Researcher: The target is the eukaryotic cytochrome c oxidase copper chaperone.

Target sequence: MSSLSAASVEASPAAIEGAEQKKPLKPCCACPETKKERDACIIEKGEESCTHLIEAHKECMRALGFNI

Starting nanobody: EVQLLESGGGEVQPGGSLRLSCAASGFTVEDSIMSWYRQAPGKQREWVSTIFPGGETRYAESVKGRFTISRDNAKNTLYLQMSSLRAEDTAVYYCAKMDIWDQQEYSAVRVRFYWGQGTLVTVKP

In silico complex, binder last:
């Protein structure tokens, strides 16, 4: 049984070498490319101008199995 | 507590240069989305530049090639190097930390801005 305590990863690969226990990606860290484009749009133009990128990120998250 | 403290503003001639600094406390600049915004008299605050945690940078079209955002992670400080300054760059410049995250229902995005007090840059006509 792998130790999971290390705060599950949040991008800490070195701690894991117990291959098996796969951790699901956390929402904060999934789909980094669509997240970056969404975030950049919100920063540059405000959230209300970024609906398409917000939706694109949701679509990527859904493809990874997040229920949205 | 998040605190941001800008400095380095002043008066310059057209074509001149200034470097703005933003000393941060209560969080780690390297791990944060950090931006500069500016607000000219009578206008809305506008985005100038952003540096992302991985080091990628973005710039508003009006400042590309003239302004450079950077950070010194050991000093926990954000910078904006401004050169080739023009009268239209006159504004109060604000350092900002931006938190953007998905809530528990990750279909909802949340956005929070933390602002410094601003530092005035005046480019003489």
């Amino acid at each position: 049984m792998s130790s999971l305590s290390a705060a599950s990863v949040e991008a800490s690969p070195a701690a894991i070498e117990g291959a098996e226990q796969k951790k699901p990606l956390k929402p904060c860290c999934a789909c980094p490319e669509t997240k970056k484009e969404r975030d950049a749009c919100i920063i540059e133009k405000g959230e209300e101008s970024c609906t398409h990128l917000i939706e694109a990120h949701k679509e990527c998250m859904r493809a990874l199995g997040f229920n949205i | 507590e998040v605190q941001l403290l800008e400095s380095g503003g002043g008066e310059v001639q057209p074509g001149g240069s200034l470097r703005l600094s933003c000393a941060a406390s209560g969080f780690t600049v390297e791990d944060s989305i950090m931006s500069w915004y500016r607000q000219a008299p009578g206008k809305q605050r506008e985005w100038v530049s952003t540096i992302f945690p991985g080091g990628e940078t973005r710039y508003a079209e009006s400042v590309k090639g003239r302004f450079t955002i950077s950070r010194d992670n050991a000093k926990n400080t954000l910078y904006l190097q401004m050169s080739s300054l023009r009268a239209e760059d006159t504004a109060v410049y604000y350092c900002a930390k931006m938190d953007i995250w998905d809530q528990q229902e990750y279909s909802a995005v949340r956005v929070r801005f933390y602002w410094g007090q601003g530092t005035l840059v005046t480019v003489k006509p």

Modeller: All structures and binding effects here are computed rather than measured, so they may be mistaken.

Researcher: What does Arg58Lys do in the binder's CDR2 loop?

Modeller: It is predicted to destabilize the complex. Both side chains rest against target Ala40, but only arginine forms a salt bridge with target Glu37, which the shorter lysine may not reach. The starting sequence remains the working design.

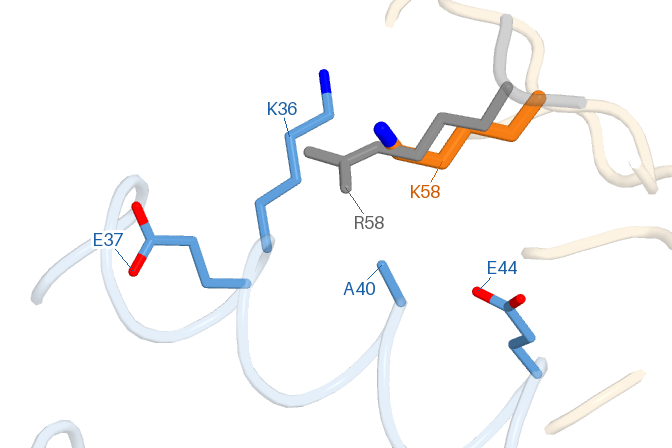
Binder Arg58Lys, with the old side chain gray, the new one orange, and target Lys36, Glu37, Ala40 and Glu44 blue. Only one of the repeated predictions is pictured each time, with dashes for its possible hydrogen bonds; the text counts only contacts that most of the models share.

Researcher: And Gln104Phe, in CDR3?

Modeller: This mutant is predicted to stabilize the complex and becomes the working design. Glutamine has no lasting contact, whereas phenylalanine nestles against target Pro27, Met61, Phe66 and Ile68. Covering that nonpolar patch probably explains the gain. Binder Asp102 also picks up contact with target Ile68.

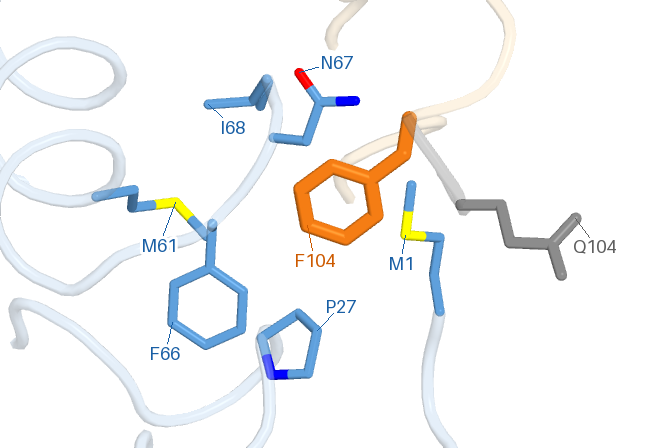
Gln104Phe near target Pro27, Met61, Phe66 and Ile68, with the old binder overlaid on the new pose.

Researcher: What about Ile100Tyr in the same loop?

Modeller: The prediction is a less stable complex. Isoleucine lies across Asp39, Ile42 and Ile43 on a target helix. Tyrosine touches target Lys35 and hydrogen-bonds to Asp39, but leaves both isoleucines, and binder Asp102 loses its salt bridge to target Arg38. The new bond seems too little compensation.

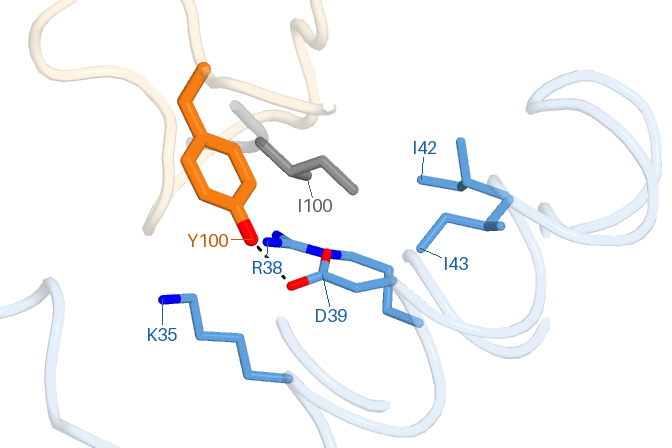
Ile100Tyr beside target Lys35, Arg38, Asp39, Ile42 and Ile43.

Researcher: How does Thr50Lys + Ile100Asn + Phe104Met fare?

Modeller: It is predicted to destabilize the complex greatly, and no reliable pose emerges. Binder Thr50 only grazes target Ile43, while Ile100 and Phe104 cover nonpolar target surface. Disturbing that cover is a plausible cause, but the blame cannot be assigned to one mutation.

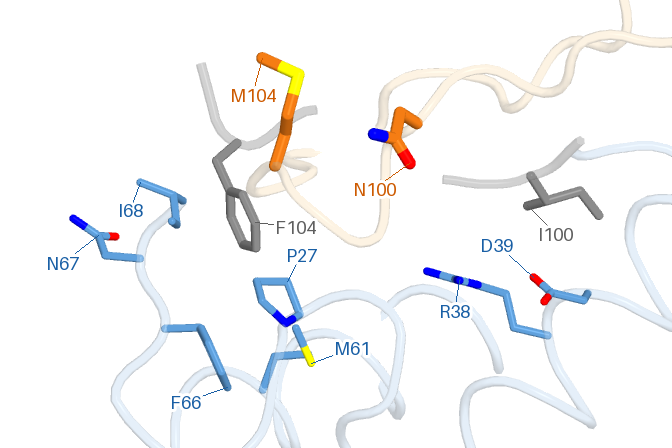
Phe104Met and Ile100Asn with target Pro27, Asp39, Met61, Phe66 and Ile68.

Researcher: What happens with Ser107Gly in CDR3?

Modeller: Destabilization is predicted. Glycine keeps the backbone hydrogen bond to target Lys58, but has no hydroxyl to replace serine's bond to the backbone of target Ile68. It may also loosen the loop.

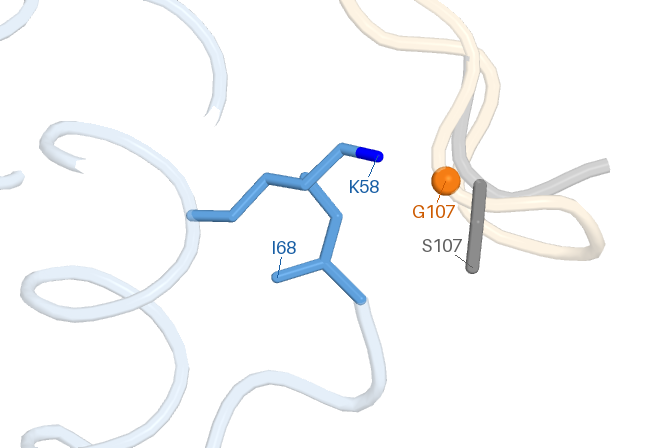
Ser107Gly beside target Lys58 and Ile68.

Researcher: And Phe104Gly?

Modeller: That is predicted to destabilize the complex severely. Glycine leaves the target's Pro27, Met61, Phe66 and Ile68 patch without the ring. Binder Asp102 and Ser107 also lose interactions with target Ile68, and binder Val109 parts from target Ile54, suggesting that the ring steadies the surrounding loop.

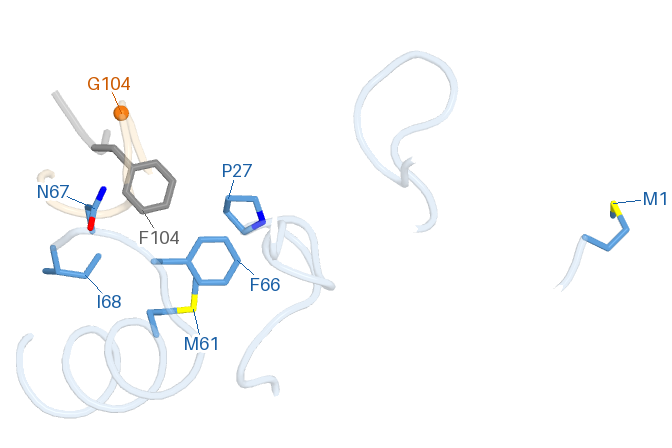
Phe104Gly facing target Pro27, Met61, Phe66 and Ile68.

Researcher: What does Ile100Val give?

Modeller: A predicted loss of stability. Valine keeps contact with target Asp39 but not Ile42 or Ile43, presumably because it is a carbon shorter. Binder Ile33 and Met98 now touch target Asp39, apparently without making up the difference.

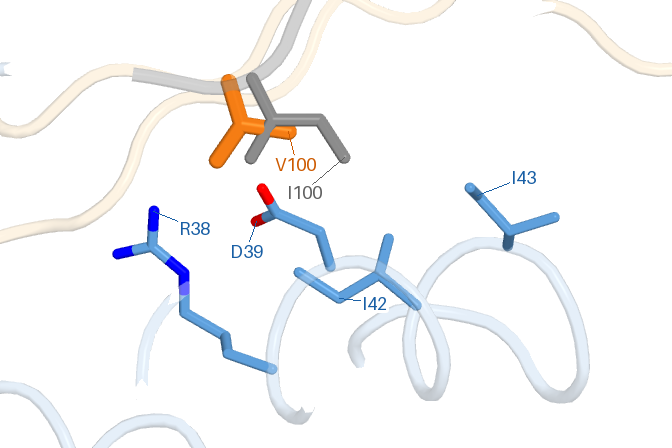
Ile100Val with target Arg38, Asp39, Ile42 and Ile43.

Researcher: How about Asp102Asn, also in CDR3?

Modeller: It is predicted to destabilize the complex strongly. The salt bridge to target Arg38 becomes a hydrogen bond, and contact with target Ile68 goes. Since the side chains are nearly the same size, the negative charge is probably what matters.

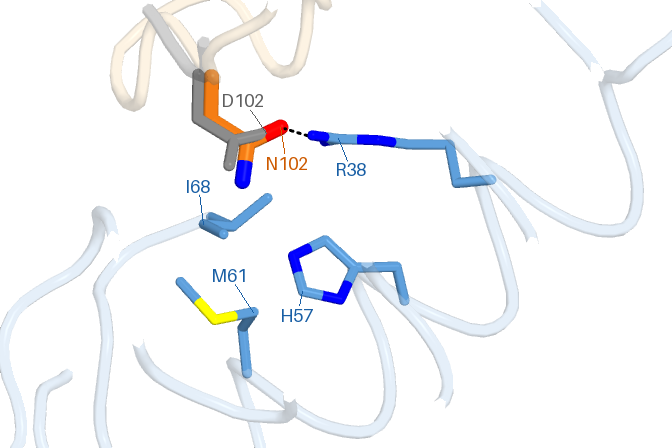
Asp102Asn near target Arg38, His57, Met61 and Ile68.

Researcher: And Met98Tyr, early in CDR3?

Modeller: Predicted stability is about the same, so methionine stays. Either residue leans on target Ile43. The pose shifts and binder Phe52 loses touch with that isoleucine, at no clear net cost.

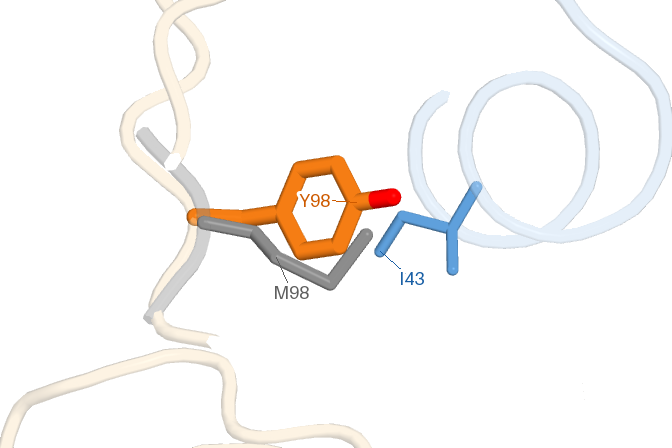
Met98Tyr at target Ile43, with the old binder overlaid on the new pose.

Researcher: What comes of Phe52Ile + Arg58Val + Ser107Tyr?

Modeller: Together they are predicted to destabilize the complex. Binder Phe52 covers target Lys36, Ala40 and Ile43, whereas isoleucine only brushes Ile43. Valine gives up binder Arg58's salt bridges, here to target Glu37 and Glu44, and framework Tyr37 loses its bond to target Ile43's backbone. The new Tyr107 hydrogen-bonds to target Arg38 and meets target Lys58, Met61 and Ile68, replacing serine's bonds. The losses seem to dominate, though no mutation is isolated.

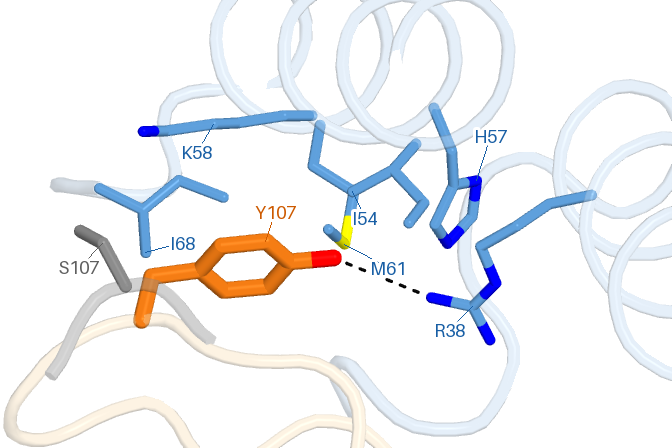
Ser107Tyr among target Arg38, Lys58, Met61 and Ile68.

Researcher: What about Val109Ala in CDR3?

Modeller: A large destabilization is predicted. Valine sits among target Arg38, Ile42, Glu47 and Ile54. Alanine may be too small to fill that space, although its pose is too uncertain to read contacts from.

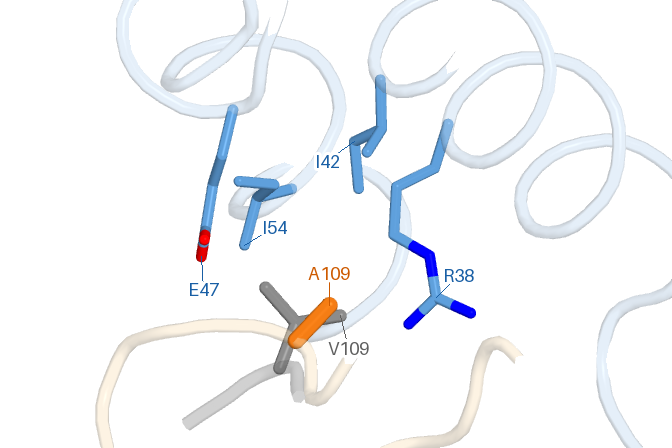
Val109Ala with target Arg38, Ile42, Glu47 and Ile54.

Researcher: And Met98Phe + Asp102Ser + Ser107Ile?

Modeller: This combination is predicted to destabilize the complex. In a shifted pose, binder Phe98 reaches target Ile42 as well as Ile43. However, Ser102 drops the salt bridge to target Arg38, and Ile107 lacks the hydrogen bonds to target Lys58 and Ile68. Those polar losses may outweigh the added packing.

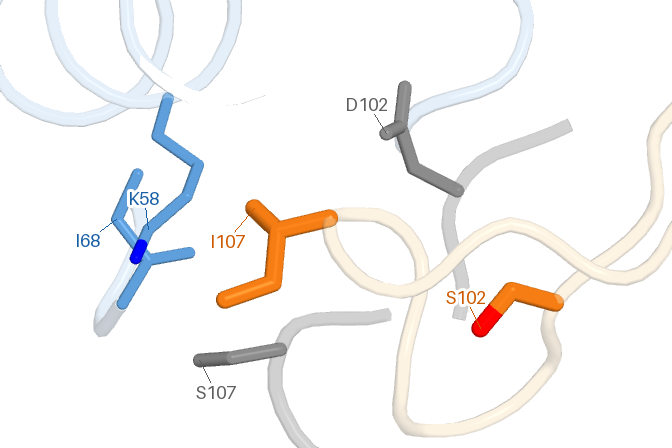
Ser107Ile and Asp102Ser near target Lys58 and Ile68, with the old binder overlaid on the new pose.

Researcher: What does Phe52Tyr do in CDR2?

Modeller: It is predicted to stabilize the complex, and joins the working design. Tyrosine keeps target Ile43 but loses Lys36 and Ala40. Elsewhere, binder Ser107 gains packing against target Ile68, and binder Val109 loses target Glu47. These contacts do not readily explain the gain.

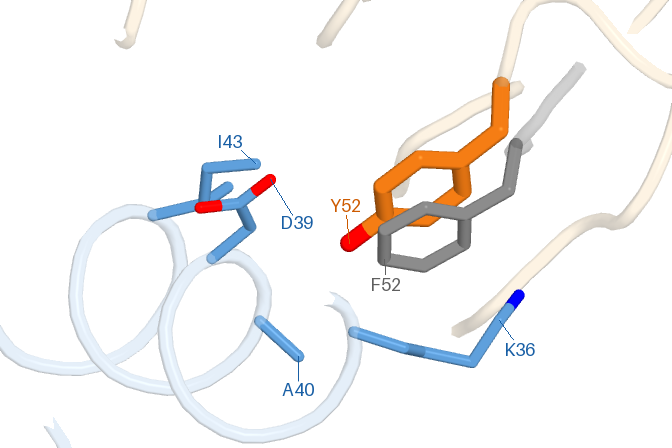
Phe52Tyr beside target Lys36, Asp39, Ala40 and Ile43.

Researcher: How does Phe104Leu compare?

Modeller: Predicted stability hardly moves, and phenylalanine is retained. Leucine holds target Pro27 and Ile68 without reaching Met61 or Phe66, while binder Asp102 picks up target Met61. A sizeable nonpolar side chain appears sufficient here, even without a ring.

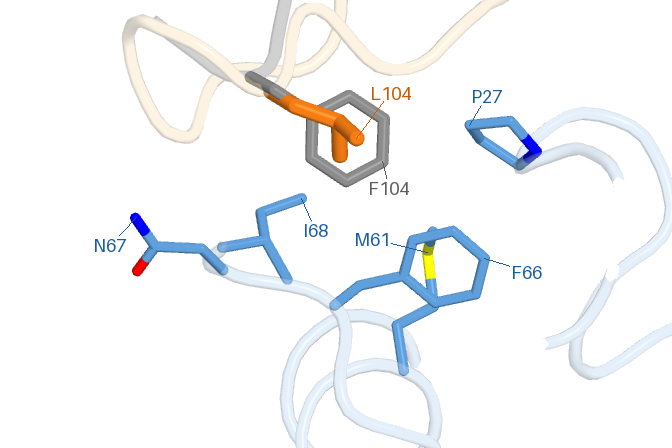
Phe104Leu facing target Pro27, Met61, Phe66 and Ile68.

Researcher: What about Arg58Lys + Met98Ile + Gln103Asp?

Modeller: The trio is predicted to stabilize the complex, so all three enter the working design. Binder Lys58 keeps the salt bridge to target Glu44 but loses Ala40. Ile98 touches target Ile43 as methionine does, and binder position 103 has no steady partner either way, so the source of the gain is unclear. Arginine no longer bridges to target Glu37 in this background, which may make lysine easier to accept than before.

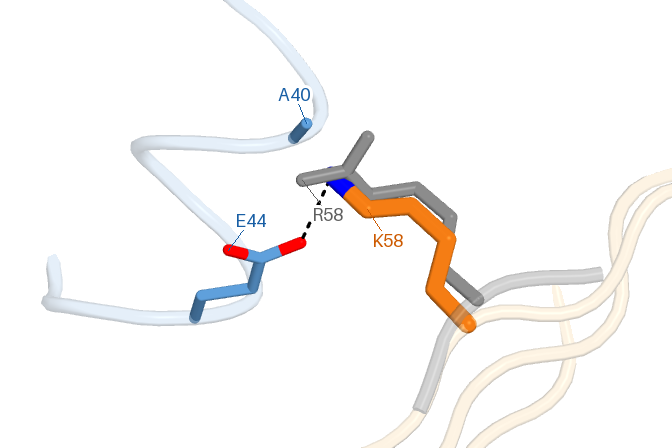
Binder Arg58Lys near target Ala40 and Glu44.

Researcher: And Ile98Arg?

Modeller: The complex is predicted to become less stable. Arginine still lies against target Ile43, and binder Asp102 even gains a hydrogen bond to target His57. The contacts show no obvious cause, though a charge beside nonpolar surface could be costly.

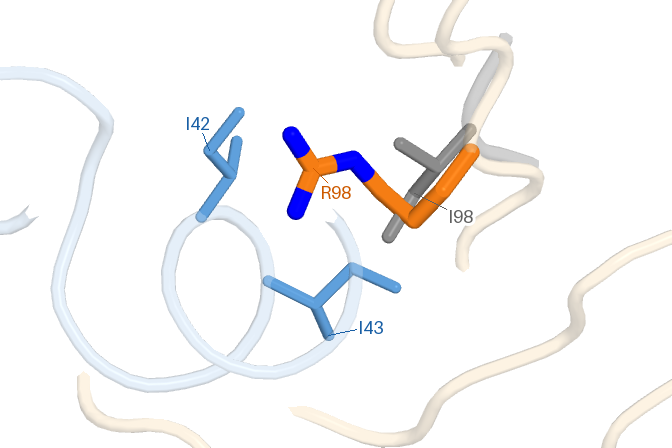
Ile98Arg beside target Ile42 and Ile43.

Researcher: What does Ser35Thr + Glu56Asp + Ile100Phe give?

Modeller: Essentially unchanged predicted stability, so the working design stands. Binder position 35 still skims target Ile43, and Asp56 preserves the salt bridge to target Lys36. Phe100 keeps isoleucine's contacts with target Asp39, Ile42 and Ile43, hinting that tyrosine's trouble lies in its hydroxyl more than its ring. Around target Ile43, binder Trp47 gains contact while Ile33 and Tyr52 lose it.

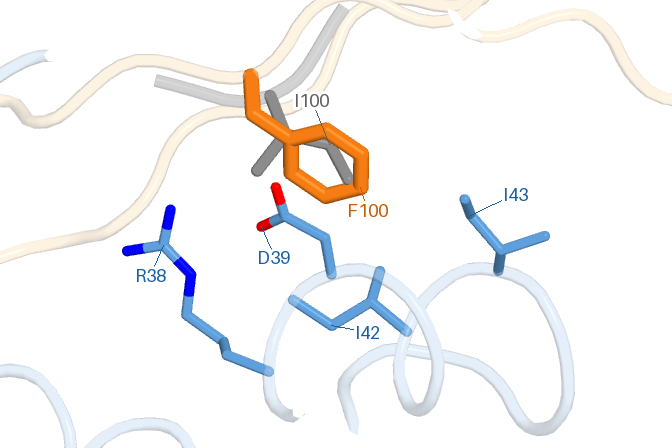
Ile100Phe with target Arg38, Asp39, Ile42 and Ile43.

Researcher: How does the binder fare with Lys58Arg + Ile100Tyr + Ser107Ile?

Modeller: That mutant is predicted to destabilize the complex sharply. Arginine keeps the bridge to target Glu44, but Tyr100 trades target Asp39, Ile42 and Ile43 for Lys35, and Ile107 loses serine's hydrogen bonds. The pose moves, and binder Phe104 comes away from target Met61 and Ile68. Earlier mutants make the changes at 100 and 107 the likelier causes.

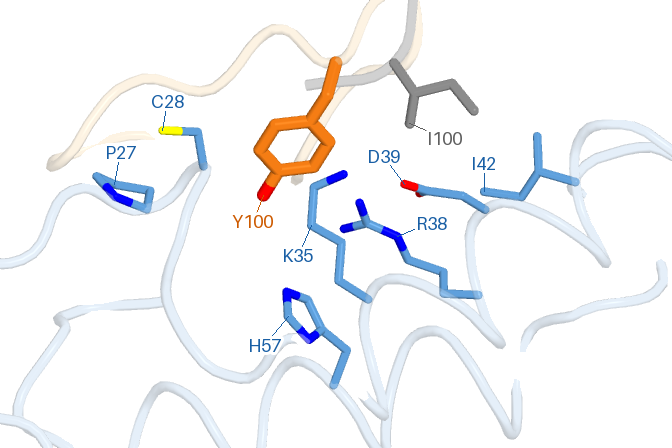
Ile100Tyr near target Lys35, Arg38, Asp39 and Ile42.

Researcher: And with Ser32Asp + Lys58Arg + Ala108Val?

Modeller: The predicted effect is neutral, and none is kept. Binder position 32 has no steady contact, and position 108 only grazes target Lys58, before and after. Arginine retains the bridge to target Glu44 and adds Ala40, while binder Tyr52 reaches target Lys36, without evident benefit.

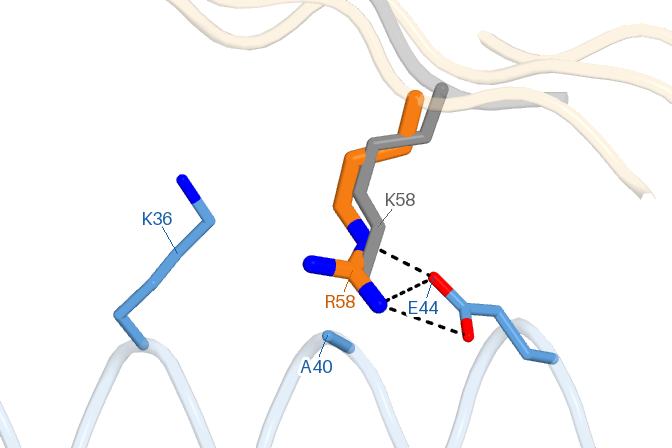
Binder Lys58Arg beside target Lys36, Ala40 and Glu44.

Researcher: Which design is best overall?

Modeller: The one carrying Phe52Tyr + Arg58Lys + Met98Ile + Gln103Asp + Gln104Phe. It is predicted to form a far more stable complex than the start, with a confidently modelled interface.

Its sequence is: EVQLLESGGGEVQPGGSLRLSCAASGFTVEDSIMSWYRQAPGKQREWVSTIYPGGETKYAESVKGRFTISRDNAKNTLYLQMSSLRAEDTAVYYCAKIDIWDDFEYSAVRVRFYWGQGTLVTVKP

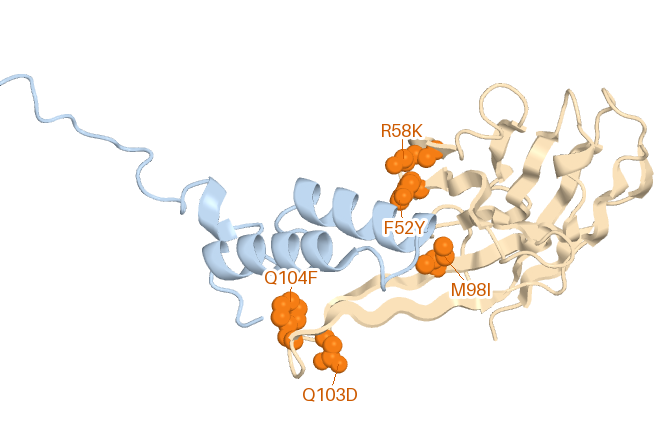
The whole final complex, with the target pale blue, the binder pale orange, and side chains that differ from the start as orange spheres.

Researcher: What does this target want from a binder?

Modeller: The predictions favor a CDR3 that covers its nonpolar surfaces. That means phenylalanine or leucine at binder 104 for the patch around target Pro27 and Ile68, and valine at 109 against target Ile42 and Ile54. Isoleucine, or possibly phenylalanine, at binder 100 spans target Ile42 and Ile43. Binder Ile33, Tyr52 and an uncharged, hydrophobic residue at 98 also surround target Ile43.

Among polar contacts, they favor a negative charge at binder 102 for target Arg38, and serine at 107 to hydrogen-bond with target Lys58 and Ile68. The best model also pairs an acid at binder 56 with target Lys36, a base at binder 58 with target Glu44, and framework Tyr37 with target Ile43's backbone.

On the binder, the predictions argue against glycine at 104 or 107, alanine at 109, valine or tyrosine at 100, arginine at 98, and removing the charge at 102.